# Reading a Minibinder Interface on EutN, Variant by Variant

The target is the ethanolamine utilization protein EutN from a Cloacimonadota bacterium.

Target sequence: MKLGRIEGTVVCTIKDERLLGLKLLIVHECDVHLKAINAYHVAADTVQAGPGDLVMFASGSSARQTELTQKKAIDCAIVAIVDSVNLIQ

Starting binder sequence: DAIFAELSDIEDLEEFEVEFEEEGGGSAYVEITAKTEVEDDNELLLLMEEILDRLYDFFLNESKFERVSVRSRLIGRNGTILEMNVRFFFNRR

Folding the sequences together gives this model.
Amino acid sequence: MKLGRIEGTVVCTIKDERLLGLKLLIVHECDVHLKAINAYHVAADTVQAGPGDLVMFASGSSARQTELTQKKAIDCAIVAIVDSVNLIQ
Amino acid sequence: DAIFAELSDIEDLEEFEVEFEEEGGGSAYVEITAKTEVEDDNELLLLMEEILDRLYDFFLNESKFERVSVRSRLIGRNGTILEMNVRFFFNRR
Repeated sequence: MKLGRIEGTVVCTIKDERLLGLKLLIVHECDVHLKAINAYHVAADTVQAGPGDLVMFASGSSARQTELTQKKAIDCAIVAIVDSVNLIQ
Repeated sequence: DAIFAELSDIEDLEEFEVEFEEEGGGSAYVEITAKTEVEDDNELLLLMEEILDRLYDFFLNESKFERVSVRSRLIGRNGTILEMNVRFFFNRR
């Protein structure tokens, strides 16, 4: 599970019916200071997140992406809205 | 109880407290406060991400919860505090 920020939406003209009805978002993985690190993912939105939102996204163990090559455009799912990240020193 | 046991084998947690409240209508609230052996800020985030991942899996298996709010506070060895407030959503019918 990783912290990220929603950058935007994915607009697909794909005829693949398995992607129909899914809202896909671009997520940039963030560090503890909320700076994007050079890692971004396409994630299925399960929480109604929008551009600029901080989120938690999950990948790997639940995705089974290697078994479903025609579905490799979806590598993770957004599972939480992050309301705040506070680092107090 | 079950949430405490779920987190108890995480290596870098020294002392932690879990508060859990059911709020009705499939909503719940979890508050965690933990002392850790971690000194680096991004290592605190890695530990937080592990805690949140375990909580998500725990509540994913509990069919009665639709929304879980988590407030988690980790205290680093150097006194740095990382606090996150998150809302998990589970698509159930």

Structures and binding effects in this document are all computed predictions, not experimental findings.

## 1. N42→Q + M84→I + N91→H

Does changing N42→Q, M84→I and N91→H together make the starting design, our first parent, a weaker binder of the target?

Result: Not weaker, just equivalent, by prediction; the parent stays. On the binder's helix 2, Q42 keeps N42's side-chain hydrogen bond to the backbone of target V32. On strand 4, M84 touches target V82 and V85, while I84 keeps only V85. In the loop after it, H91 gains a hydrogen bond to the backbone of target T46 and contact with L68. One hydrophobic side chain replaces another at 84, which probably helps explain why little changes.

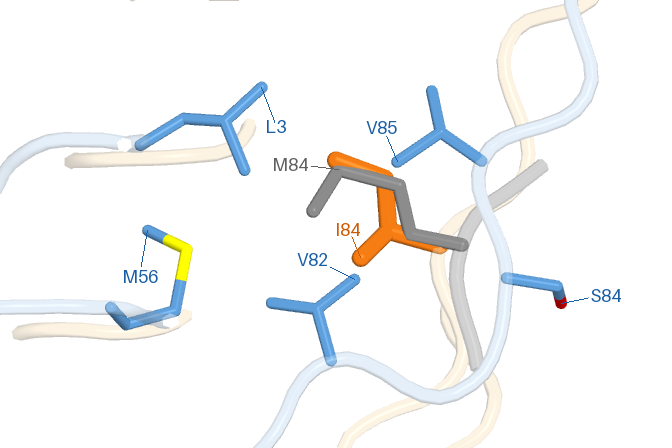
Close-up of M84→I, with the old side chain gray, the new one orange, and target residues including V82 and V85 blue. Throughout, dashed lines are the polar contacts of just the one model drawn; the description keeps to bonds found in a majority of the models.

## 2. E49→K + V86→I

Assess whether the E49→K + V86→I variant is likely to gain or lose affinity for the target.

Result: Likely to lose affinity, and by a large predicted margin, so the parent is kept. E49, on helix 2, forms a salt bridge with target K2, bonds to the backbone of L3 and packs against M1. K49 loses nearly all of this. I86, on strand 4, still contacts target V82 as V86 did. Contacts from binder N42, L45 and L52 to the target's V32, L3 and M56 also disappear. A likely reason is charge: lysine at 49 places a positive group near the target's own lysine. The two mutations were not separated, though.

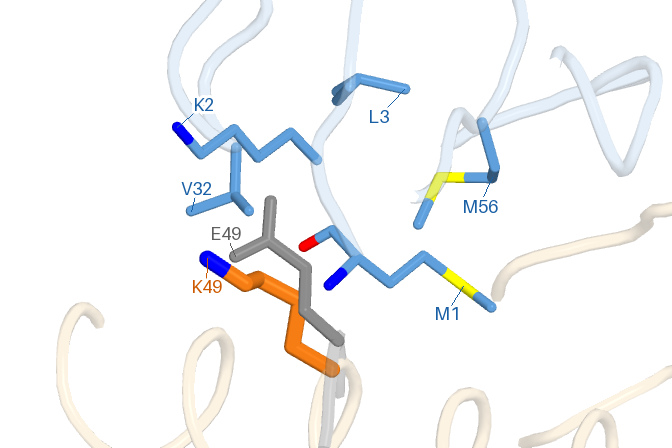
Close-up of E49→K near target residues M1, K2 and L3.

## 3. E83→I + F88→W

How would you classify the effect of E83→I + F88→W on binding to the target: increased, decreased or unchanged?

Result: Decreased, according to the prediction, and the parent remains. Both positions are on strand 4. I83 keeps the backbone-to-backbone pairing with target N86. F88 lies against target M1, V79 and A80, whereas W88 retains only A80. The larger tryptophan may fit this spot less well, but the pair cannot show which mutation does the harm.

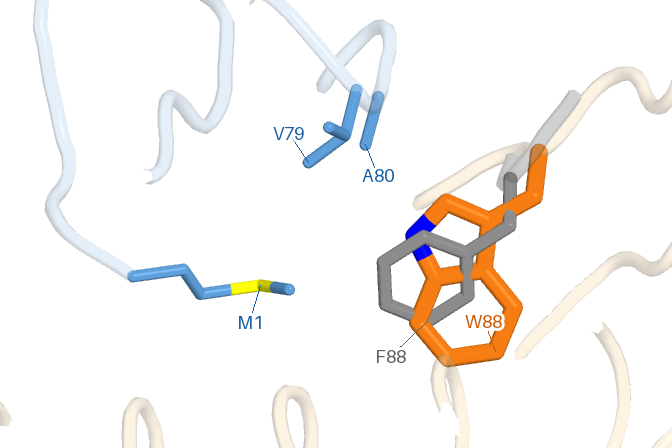
Close-up of F88→W beside target residues M1, V79 and A80.

## 4. D53→E + M84→I

Thinking about D53→E + M84→I for the binder: is it worth it?

Result: Not for binding; no change is predicted, and the parent carries on. D53, on helix 2, rests against target M1. E53 does too, and its side chain adds a hydrogen bond to M1's backbone. I84 again gives up V82 and keeps V85. Both mutations preserve the character of the original side chain, acidic at 53 and hydrophobic at 84, which plausibly accounts for the tolerance.

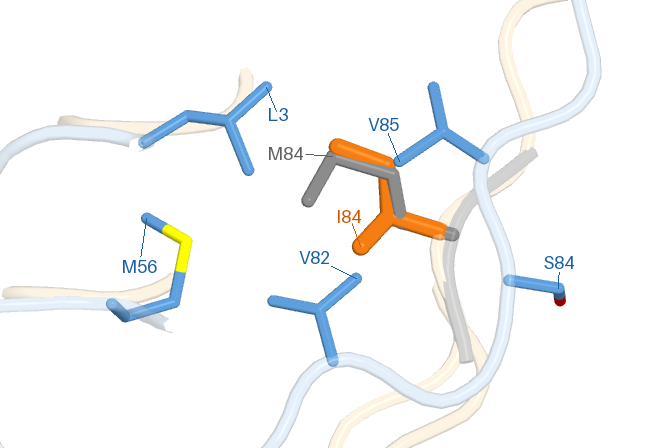
Close-up of M84→I with target residues V82, S84 and V85.

## 5. L52→D + Y56→F

Will L52→D + Y56→F let the binder engage the target more strongly?

Result: No, about as strongly, the model predicts; the parent is unchanged. On helix 2, L52 contacts target M56, and D52 still does. F56 holds the same neighbours as Y56, target M1 and V79. Since phenylalanine is simply tyrosine without its hydroxyl, that hydroxyl is probably not doing much here.

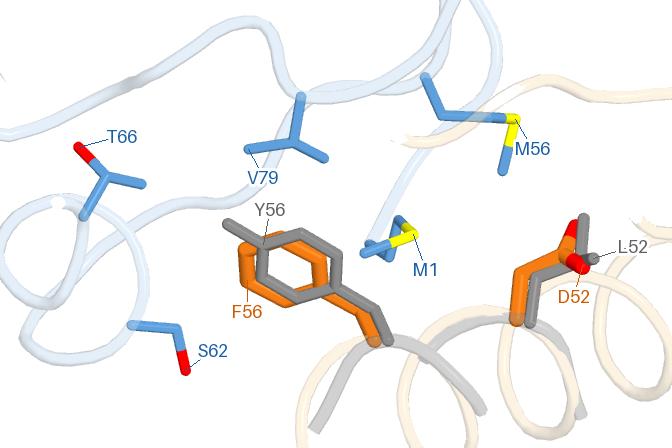
Close-up of Y56→F and L52→D, with target residues M1, M56 and V79.

## 6. D41→P + Y56→W

How would you characterise the impact of D41→P + Y56→W on the bound state?

Result: The bound state is predicted to be stabilised, and this variant becomes the new parent. At the helix 2 position 41, proline still touches target L87 but loses aspartate's hydrogen bond to Q89. At 56, tryptophan keeps M1 and V79 and adds target A58 and S62. Some contacts from binder T80 and L82 to L87 and Q89 are lost. The larger aromatic surface at 56 may outweigh those losses, but the two mutations arrive together, so credit stays open.

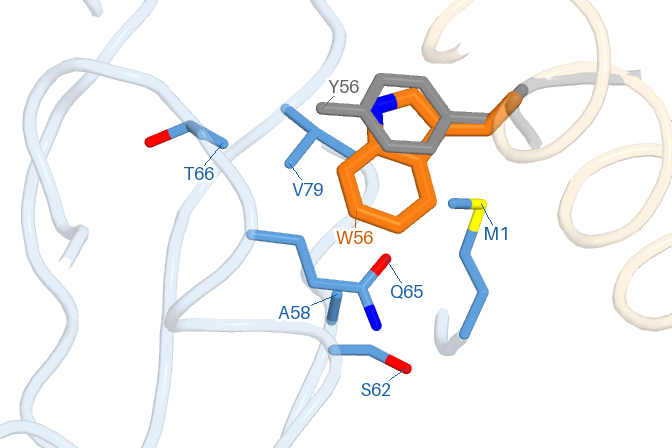
Close-up of Y56→W among target residues M1, A58, S62 and V79.

## 7. E83→K + M84→D + V86→L

Does the E83→K + M84→D + V86→L change make the new parent a weaker binder of the target?

Result: Yes, a weaker binder by prediction; the parent stands. All three residues are on strand 4. K83 keeps the backbone pairing with target N86 but loses E83's side-chain bond to it. M84 packs against target V82 and V85, and D84 makes only slight contact with S84 and V85. L86 still meets V82. A charged side chain probably suits the valines poorly, although the trio leaves the blame shared.

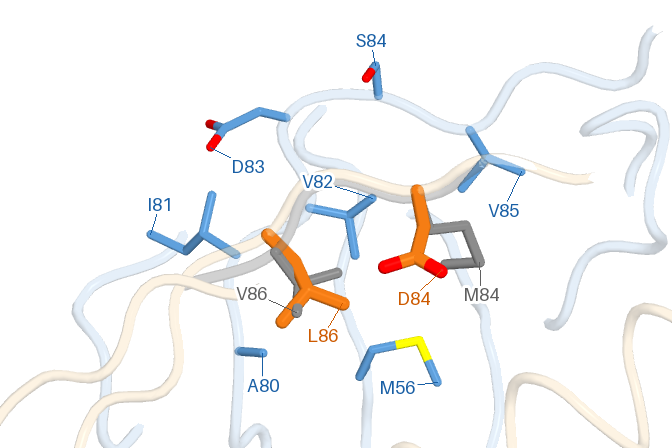
Close-up of V86→L and M84→D near target residues V82, D83, S84 and V85.

## 8. N42→A + N91→Y

Is the N42→A + N91→Y variant likely to gain or lose affinity for the target?

Result: Likely neither; predicted affinity holds, and the parent is retained. N42, on helix 2, bonds to the backbone of target V32 and packs against it, while A42 has only a faint contact left. In the loop, Y91 loses the hydrogen bond to T46's backbone but still touches L68. Neither hydrogen bond seems essential in this model.

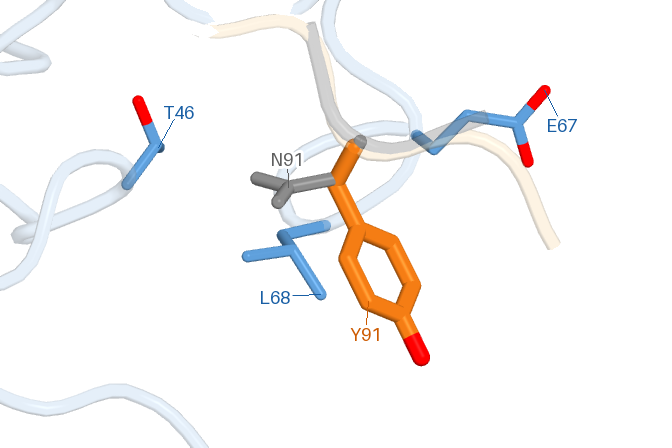
Close-up of N91→Y by target residues T46, E67 and L68.

## 9. E49→D + D53→L + I81→R

Classify the effect of E49→D + D53→L + I81→R on binding to the target as increased, decreased or unchanged.

Result: Decreased, the prediction says, so the parent is not replaced. On helix 2, D49 keeps target M1 but loses the salt bridge and packing with K2 and the bond to L3's backbone. L53 still packs on M1. On strand 4, R81 preserves the backbone pairing with target I88. Aspartate has glutamate's charge on a shorter side chain, so reach may be the problem at 49, but three mutations changed at once.

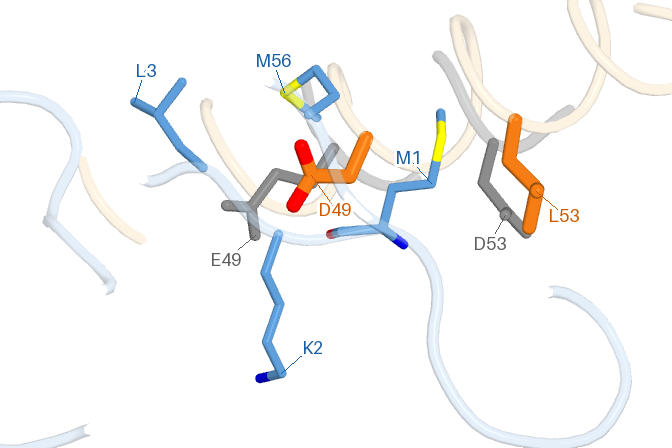
Close-up of E49→D and D53→L near target residues M1, K2 and L3.

## 10. D1→S + F16→L + F89→P

What about D1→S + F16→L + F89→P for the binder: worth it?

Result: Probably, yes. A gain in binding is predicted, and this variant is the parent from here on. Binder positions 1 and 16 are in loops with no steady target contact before or after. On strand 4, F89 packs against target V47 and I81, and P89 keeps only V47. Binder R87 picks up contact with I81, while N91 loses L68. These contacts do not explain the gain, and nothing here separates the three mutations.

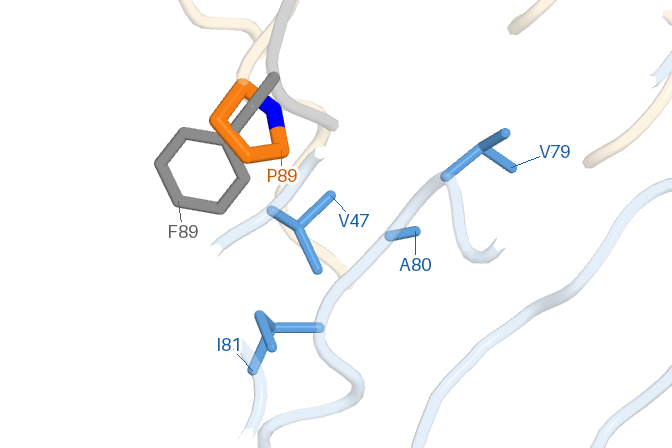
Close-up of F89→P beside target residues V47 and I81.

## 11. N42→G + R92→E

Will N42→G + R92→E let the binder engage the target more strongly?

Result: No, about as strongly in the prediction; the parent continues. G42 has no side chain to bond to V32's backbone, and it scarcely meets that residue. In the loop, R92 only grazes target E67, and E92 makes no steady contact. As with alanine, losing the asparagine at 42 appears affordable.

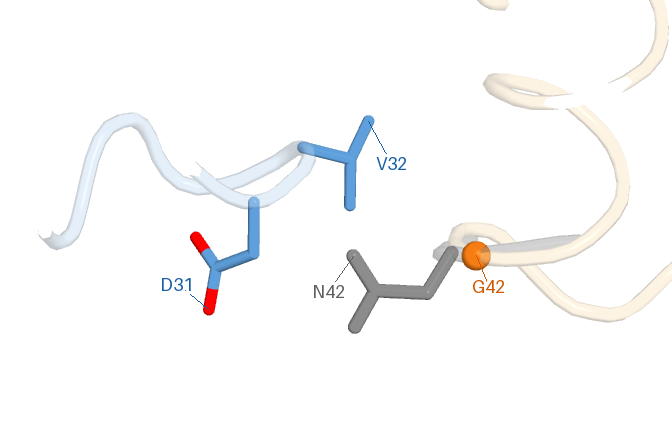
Close-up of N42→G with target residues D31 and V32.

## 12. N85→Y + F88→M + R93→E

How does N85→Y + F88→M + R93→E affect the bound state?

Result: The bound state is predicted to be unaltered, and the parent is kept. On strand 4, Y85 retains the backbone pairing with target D83 and S84 but loses N85's side-chain bond to S84. M88 leaves M1 and only lightly meets V79 and A80. In the loop, the backbone of E93 gains a hydrogen bond to target E67. Since binding holds here, lost contact with M1 at position 88 may not be enough to explain the F88→W result.

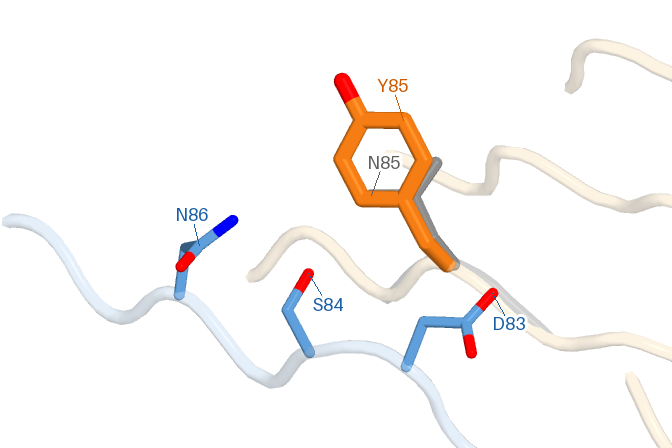
Close-up of N85→Y with target residues D83, S84 and N86.

## 13. E49→M + D53→G + I81→R

Does E49→M + D53→G + I81→R make this a weaker binder of the target?

Result: Not weaker, just equivalent, as predicted, with no change of parent. M49 gives up the salt bridge to K2 and the bond to L3's backbone, but packs against target M1, K2 and M56. G53 has little contact with M1. R81 again keeps the backbone pairing with I88. Methionine is long and hydrophobic, so packing may make up for the lost polar contacts.

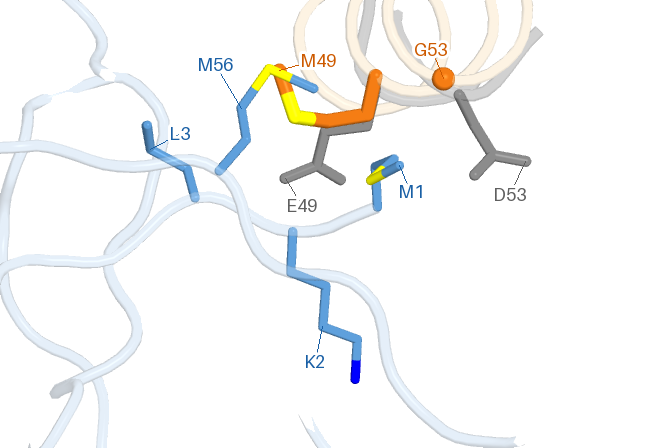
Close-up of E49→M and D53→G around target residues M1, K2 and M56.

## 14. E49→Q + P89→R

Would you expect the E49→Q + P89→R variant to gain or lose affinity for the target?

Result: Likely neither; affinity is predicted to hold, and the parent remains. Q49 cannot form the salt bridge, yet it still packs on M1 and K2 and bonds to L3's backbone. On strand 4, R89 stays against target V47 and adds a hydrogen bond to Q48. Glutamine is neutral and nearly the same size as glutamate, which probably helps it stand in.

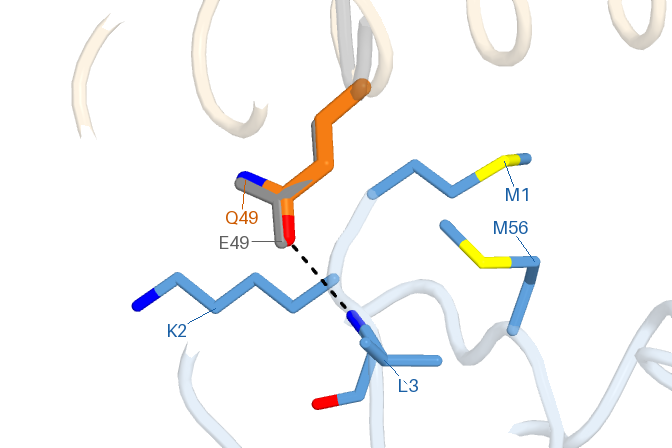
Close-up of E49→Q near target residues M1, K2 and L3.

## 15. L46→W + L52→Q + V86→A

Is the effect of L46→W + L52→Q + V86→A on binding to the target increased, decreased or unchanged?

Result: Unchanged, by prediction, and the parent stays in place. On helix 2, L46 only brushes target K2, and W46 has no steady contact. Q52 still touches M56, as D52 did earlier. On strand 4, A86 still touches V82. Position 52 probably does not depend on a hydrophobic side chain.

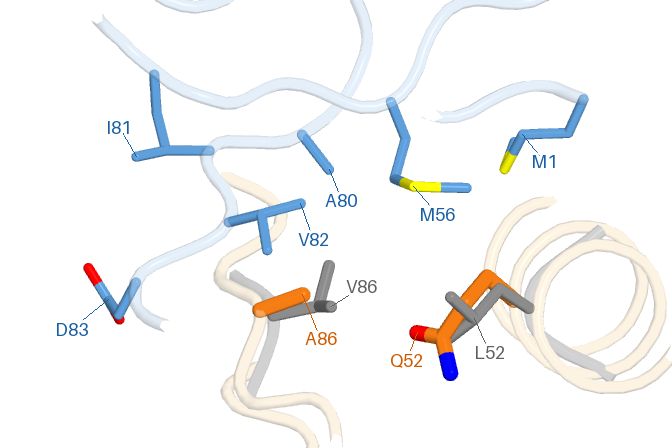
Close-up of V86→A and L52→Q with target residues M56 and V82.

## 16. P41→R + N42→Q + R87→Y

Is P41→R + N42→Q + R87→Y worth making in the binder?

Result: Not for binding; no change is expected, so the parent is retained. On helix 2, R41 keeps L87 and adds a hydrogen bond to target Q89, while Q42 still bonds to V32's backbone. On strand 4, Y87 keeps the backbone pairing with I81 but loses R87's salt bridge with target D83. An uncharged tyrosine cannot replace that charge pair, so the prediction suggests it is dispensable, at least in this combination.

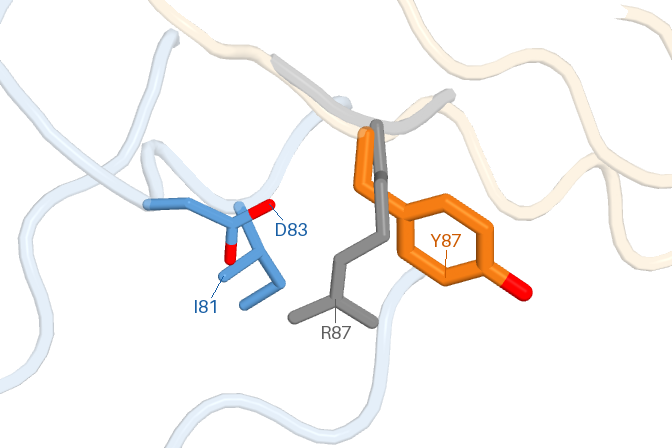
Close-up of R87→Y beside target residues I81 and D83.

## 17. E49→M + D53→G

Will E49→M + D53→G let the binder engage the target more strongly?

Result: No, about as strongly, the model suggests; the parent is unchanged. M49 again packs on M1, K2 and M56, and G53 again has only faint contact with the target. Binder W56 trades A58 for T66. This is the earlier trio without I81→R, and both versions hold, so arginine at 81 makes no visible difference in this setting.

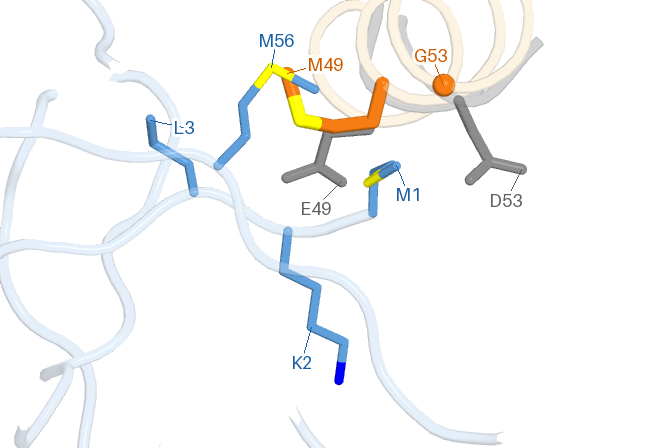
Close-up of E49→M and D53→G with target residues M1, K2, L3 and M56.

## 18. L13→I + P41→D

What impact does L13→I + P41→D have on the bound state?

Result: The bound state is predicted to be unaltered, and the parent is not replaced. Position 13 is in a loop without steady target contact. D41 restores the hydrogen bond to Q89 and still touches L87, while binder T80 and L82 regain contact with L87. Restoring the original aspartate costs nothing visible, which hints that proline at 41 was not the main source of the earlier gain.

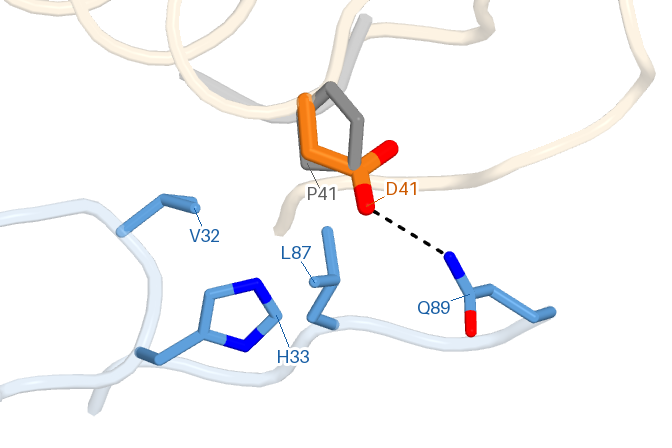
Close-up of P41→D with target residues L87 and Q89.

## The final design

The overall best is the variant from trial 10, which carries D41→P and Y56→W plus D1→S, F16→L and F89→P. It is predicted to bind better than the starting design.

Final binder sequence: SAIFAELSDIEDLEELEVEFEEEGGGSAYVEITAKTEVEDPNELLLLMEEILDRLWDFFLNESKFERVSVRSRLIGRNGTILEMNVRFPFNRR

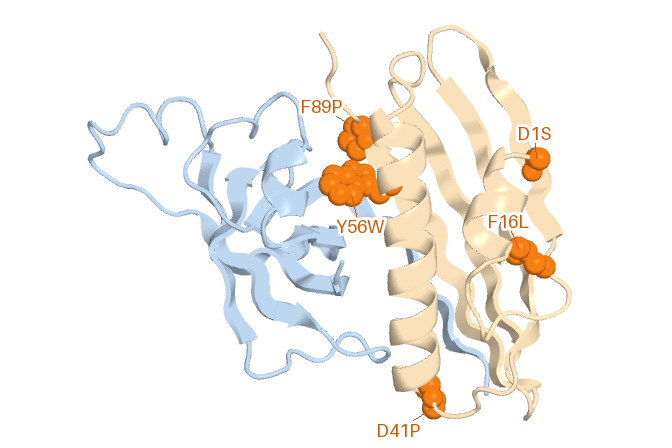
The whole final complex, with the target pale blue, the binder pale orange, and side chains that differ from the start shown as orange spheres.

## What this target wants from a binder

The predictions favor a binder that lays a helix and an edge strand on the target. Strand 4 pairs backbone to backbone with target residues 79 to 88, and those pairings survive most side-chain changes.

On the helix, position 49 matters most clearly. It faces target M1, K2 and L3, and the predictions favor a long side chain that is acidic, neutral polar or hydrophobic: glutamate, glutamine and methionine all hold. Avoid lysine, which appears in the largest predicted loss, and be wary of the shorter aspartate; both came with other mutations. At 56, a large aromatic is favored. Tryptophan reaches more of the target and came with a gain, though never tested alone.

On the strand, position 84 faces V82 and V85 and accepts methionine or isoleucine; aspartate appears only in a losing trio. Position 88 tolerates methionine, while tryptophan is doubtful. Keeping glutamate at 83 is the cautious choice, since both replacements appear in weaker variants, always with company.

Other positions look forgiving. Position 42 accepts glutamine, alanine or glycine, 52 accepts polar residues, and 41 accepts proline, aspartate or arginine. At 89, proline came with a gain and arginine then held level. A contact seen in a model, even a salt bridge, is not always one the predicted binding depends on.